Nanobody edits at the surface of a bacterial acyl carrier protein

A serine at the head of a helix is the landmark of this site on a bacterial acyl carrier protein, with a loop on one side and hydrophobic and acidic helical residues on the other. All structures were computed, and every effect described rests on a model's assessment of the predicted interface, not on measurement.

Target sequence: MDRPTILSNIKQILERQGKAVEQLQEDSQLRDISFRSLDFSELCLRVEEEIGRELNFDAVVLRGIHTVKDVCNFIEKSISLTNRESTTQ

Starting nanobody: EVQLQESGGGLVQAGGSLRLSCAASGSFFSLFDVGWYRQAPGKQREVVAVITSDGTPEYVDSVKGRFTISRDNAKNTVYLQMNSLKPEDTAVYYCNVFGLGAGFADEWGKGTLVTVSS

Computed backbone of the complex, before any changes:
């Protein structure tokens, strides 16, 4: 899943809740756009469904997530790490 | 869509017990800290108990020794066991997830009503 697709999923998740997404930028604070922990969990599930593999990450990395950009960077990194692990014997 | 669902509320006599459940769909529930909150009529929502992702519970003083928070990550469920209930425990009870230090927003569901009669 590439960054434009991650951004599209974030927007769709917010739009389904009736939230405005027209001003959403990568530097937008998640709290300011009302992006919840449950929304992050849904995004992660959508990523797993698309790539056909489980994501694997520690809860401590969540402490660094504050902006839309942080979410995108986290998802991209998690996909990269999961791909490396799934190709190991 | 991932959603939290509170259940287990009801009407109970003072001194009685109830067990609330907070269930979520999805494999990522175990990564979050979970809190139980309550809001009595005309009052602000207050934290009642928190359980960390690693299972460490914390309580407000008014419920210590009476309430127990626990989690079953295999079932994506957090419980609040409420014993020795008092009329002052009457409230709508909410669960919510949060990451300690993360910047996610809070939004609240409908909750589950607990009514303690004298």

Both chains are numbered sequentially, without antibody-specific numbering. Residues belong to the binder unless assigned to the target. Each step was compared with the reference, the best design up to that point.

Step 1. S27F in CDR1 with A105E in CDR3 gave a predicted loss. S27 had only grazed the target, whereas A105 had lain against target S34 and R36, pairing its backbone with target F35. The variant could not be placed reliably, so the cause remained unclear.

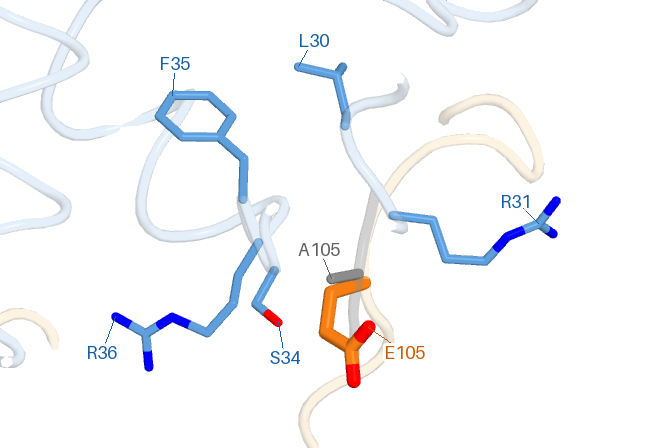
A105E near target S34, F35 and R36, with the old side chain gray, the new one orange and target residues blue. The close-ups each come from a single predicted structure, whose polar contacts are dashed; the description keeps to bonds found in a majority of the models.

Step 2. G103L in CDR3 was disfavored by the calculation. The glycine had formed backbone hydrogen bonds with target R31 and I65, and the variant had no dependable pose. So close an approach may leave little room for a side chain.

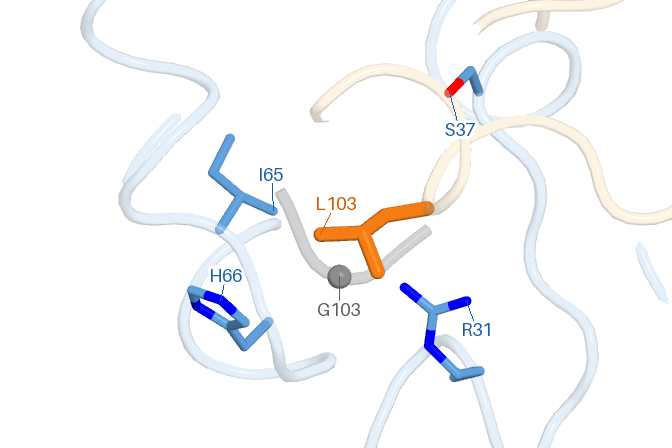
G103L, overlaid on the earlier pose, near target R31, S37, I65 and H66.

Step 3. A102P in CDR3 was predicted to be beneficial and became the reference. Alanine had merely brushed the target, but the proline backbone accepted a hydrogen bond from target R31. The ring may have steadied the loop, although F28 and L31 also changed their packing.

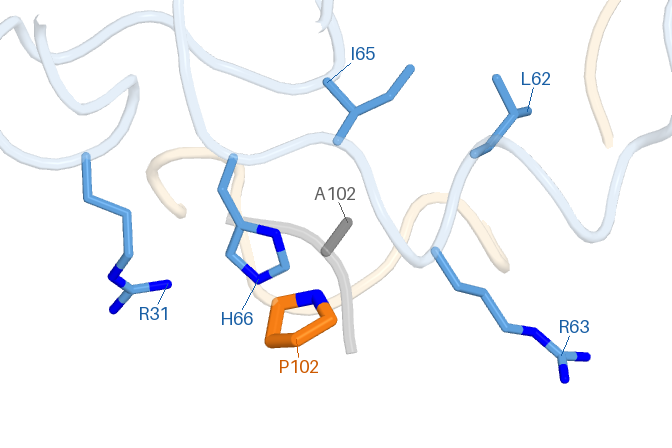
A102P beside target R31, L62, R63, I65 and H66.

Step 4. With F32Y in CDR1, predicted affinity decreased. The phenylalanine had rested against target F40, S41 and C44, where an added hydroxyl might be awkward to bury. No credible pose emerged to support that inference.

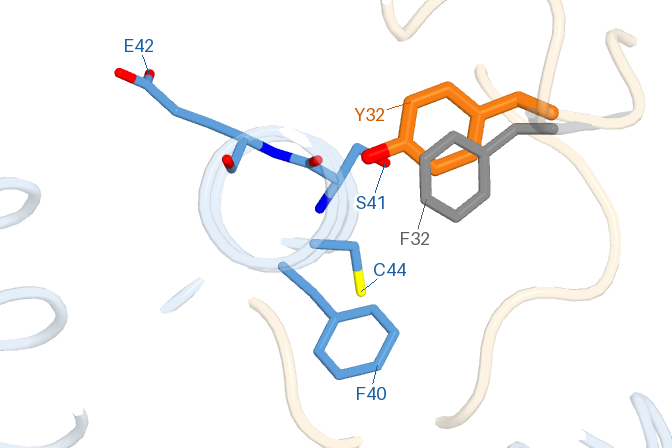
F32Y, overlaid on the earlier pose, near target F40, S41, E42 and C44.

Step 5. F28L and S30R in CDR1, with A105Y in CDR3, produced a predicted gain and were carried forward. L28 kept the packing against target S41 and L45, exchanged target L38 for C44 and E48, and added a backbone hydrogen bond with target S41. Where serine had lacked a stable contact, R30 formed a salt bridge with target E48 and lay against target E54. Y105 preserved the backbone bond to target F35. Arginine suits this acidic patch, but no single edit could be credited.

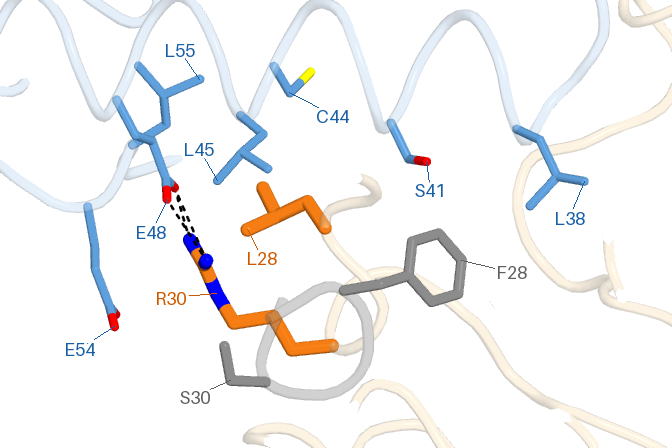
F28L and S30R with target S41, C44, L45, E48 and E54.

Step 6. L31Y in CDR1 caused a large predicted loss. Leucine had contacted target F40, S41, C44 and F57, of which tyrosine retained only F57, and L28 lost its backbone bond with target S41. The ring was probably too bulky for this largely nonpolar recess.

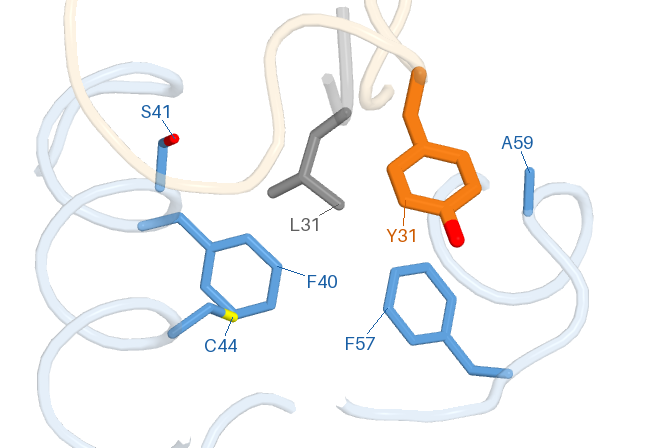
L31Y among target F40, S41, C44 and F57.

Step 7. G26E and L28N in CDR1, with L100R in CDR3, were strongly disfavored by the calculation. G26 had made little contact, but L28 had packed along the target helix and L100 against target S37 and L62. Making both leucines polar plausibly hurt, though the model found no trustworthy pose.

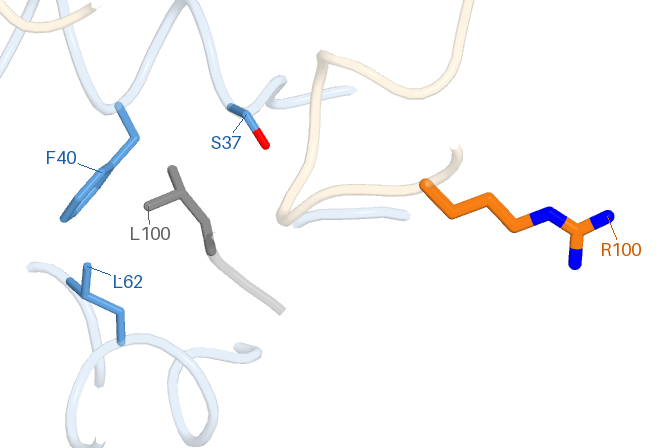
L100R, overlaid on the earlier pose, near target S37, F40 and L62.

Step 8. Predicted affinity fell sharply with L28R, R30I and the CDR3 edit D106H. The binder adopted another pose, in which positions 28 and 30 had no lasting contacts. D106 had hydrogen-bonded to target S37, whereas H106 met target E48 and F57. Three anchors had changed together, so their contributions were inseparable.

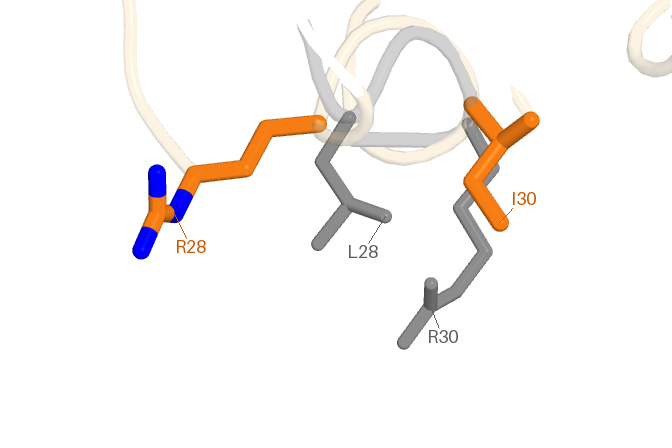
L28R and R30I, with the old binder overlaid on the new pose and no target residue near enough to draw.

Step 9. R30S, Y105R and D106G were predicted to be highly deleterious. The salt bridge to target E48 and the hydrogen bonds to target F35 and S37 disappeared. In a different pose, R105 and G106 only skimmed the target around E54 to F57, suggesting that the lost polar contacts had helped orient the binder.

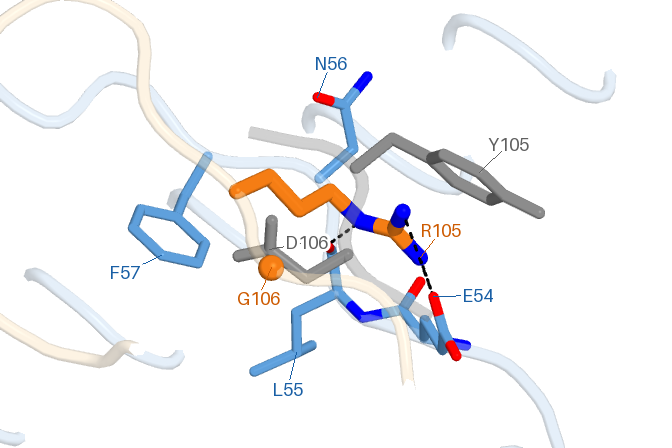
Y105R and D106G near target E54, L55, N56 and F57, with the old binder overlaid on the new pose.

Step 10. G101Y in CDR3 led to a predicted loss. Glycine had scarcely reached target R63, while tyrosine packed against target L62 and R63. However, L28 lost its packing on target S41 and L31 on target F40, so the new contact may have come at the expense of CDR1.

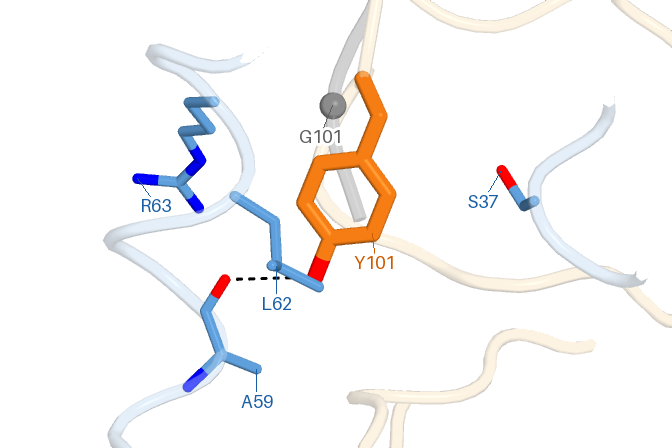
G101Y near target S37, A59, L62 and R63.

Step 11. S27A with P102Q was favored by the calculation and became the reference. Position 27 still touched the target only lightly, and Q102 kept the backbone hydrogen bond to target R31, which therefore did not require proline. Elsewhere, L28 gained packing on target F57, V97 on target L38 and Y105 on target R36. The local contacts of the two edits did not explain the gain.

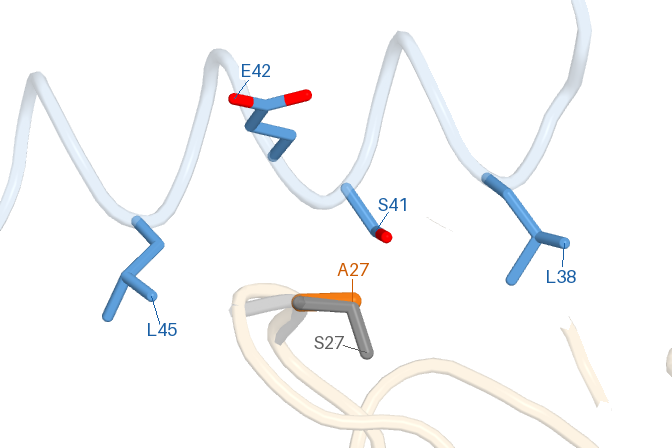
S27A beside target L38, S41, E42 and L45.

Step 12. For F104I in CDR3, predicted affinity decreased. The phenylalanine had nestled among target L30, F35, R36, S37, F40 and I65, with a backbone hydrogen bond to target R31. Isoleucine held no consistent contact, and the pose shifted. This pocket appeared to need the size and shape of the ring, beyond hydrophobicity alone.

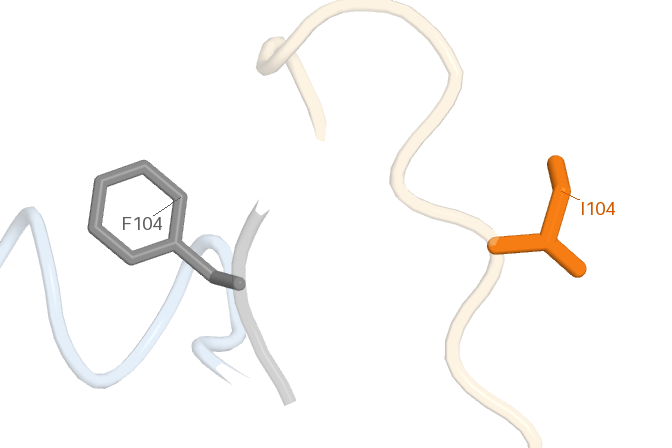
F104I, with the old binder overlaid on the new pose and no target residue near enough to draw.

Step 13. L31F with E107I in CDR3 brought a large predicted loss. F31 exchanged target F40 for C44, and I107 gave up the salt bridge to target R36. As with L31Y, L28 lost its backbone bond with target S41, again suggesting crowding by a ring, although the missing charge may also have mattered.

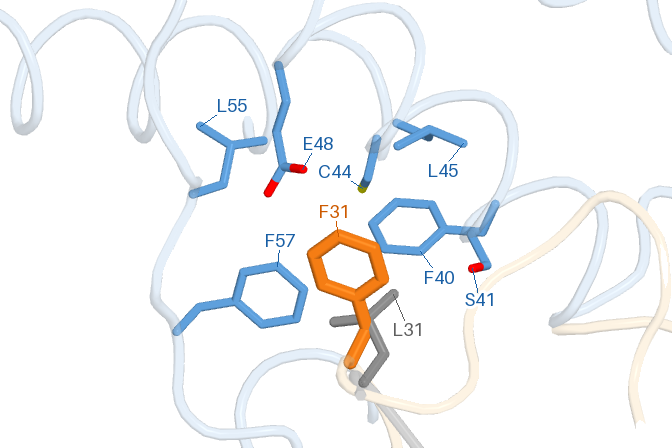
L31F among target F40, S41, C44, L45 and F57.

Step 14. The calculation strongly disfavored L28F, R30S and L100R, and left the pose uncertain. The first two edits restored the starting residues, removing the arginine that paired with target E48. The third put a charge where leucine had packed against target S37, F40 and L62. L100R had now featured in two large predicted losses, but never alone.

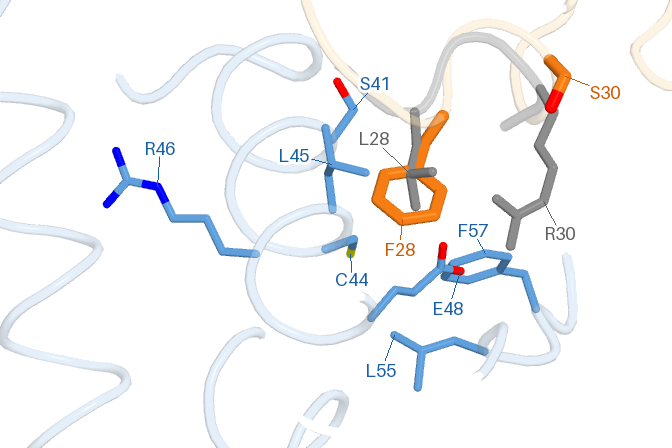
L28F and R30S, overlaid on the earlier pose, near target S41, C44, L45, E48 and F57.

Step 15. L28N with the CDR3 edits V97I and F104D was predicted to be deleterious. In a shifted pose, N28 hydrogen-bonded to target E48 but packed only on target L45, and I97 added target S37 to its contact with L38. D104 hydrogen-bonded to target S37 but left the aromatic pocket. The new polar bonds apparently did not repay the lost packing.

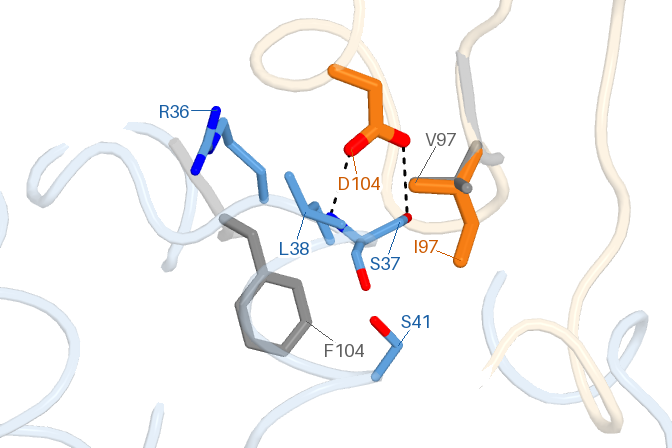
F104D and V97I near target R36, S37, L38 and S41, with the old binder overlaid on the new pose.

Step 16. L28G alone produced a large predicted loss. Glycine kept a backbone hydrogen bond to target S41, but the packing against target S41, C44, L45, E48 and F57 vanished. This pointed to the leucine side chain as a major contributor.

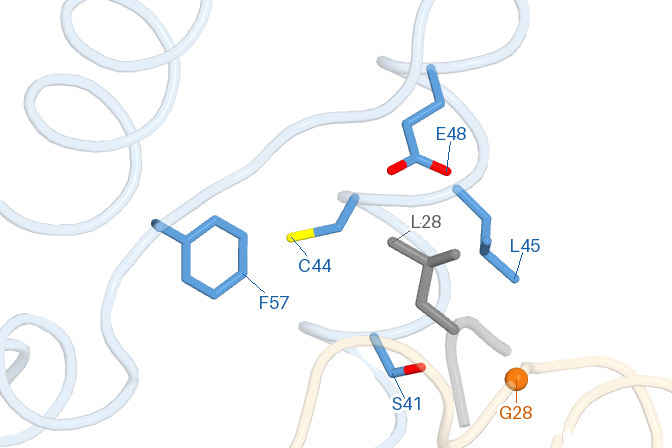
L28G facing target S41, C44, L45, E48 and F57.

The best design was the reference from step 11, carrying S27A, F28L, S30R, A102Q and A105Y. It represented a large predicted gain over the start, with an interface modelled at moderate confidence.

Final sequence: EVQLQESGGGLVQAGGSLRLSCAASGALFRLFDVGWYRQAPGKQREVVAVITSDGTPEYVDSVKGRFTISRDNAKNTVYLQMNSLKPEDTAVYYCNVFGLGQGFYDEWGKGTLVTVSS

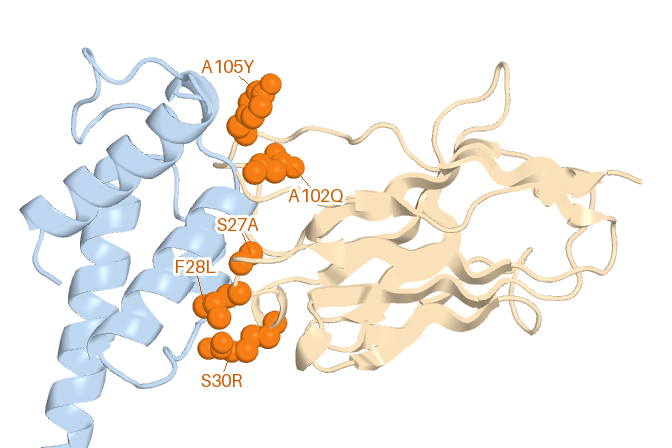
The final complex, with the target pale blue, the binder pale orange and side chains that differ from the start as orange spheres.

The predictions favored two hydrophobic anchors: leucines at 28 and 31 against the target surface from F40 to F57, and phenylalanine at 104 in the pocket lined by target L30, F35, F40 and I65. Position 32 did better as phenylalanine than tyrosine, and 101 and 103 did better as glycine than with the bulky replacements tried. Evidence from combined edits also supported leucine at 100, arginine at 30 facing target E48, aspartate at 106 near target S37 and glutamate at 107 facing target R36. The favored designs kept backbone hydrogen bonds to target R31, F35 and S41. The changes to avoid, by these predictions, were rings at 31, glycine or polar residues at 28, smaller side chains at 104, and added contacts that unseated the existing anchors.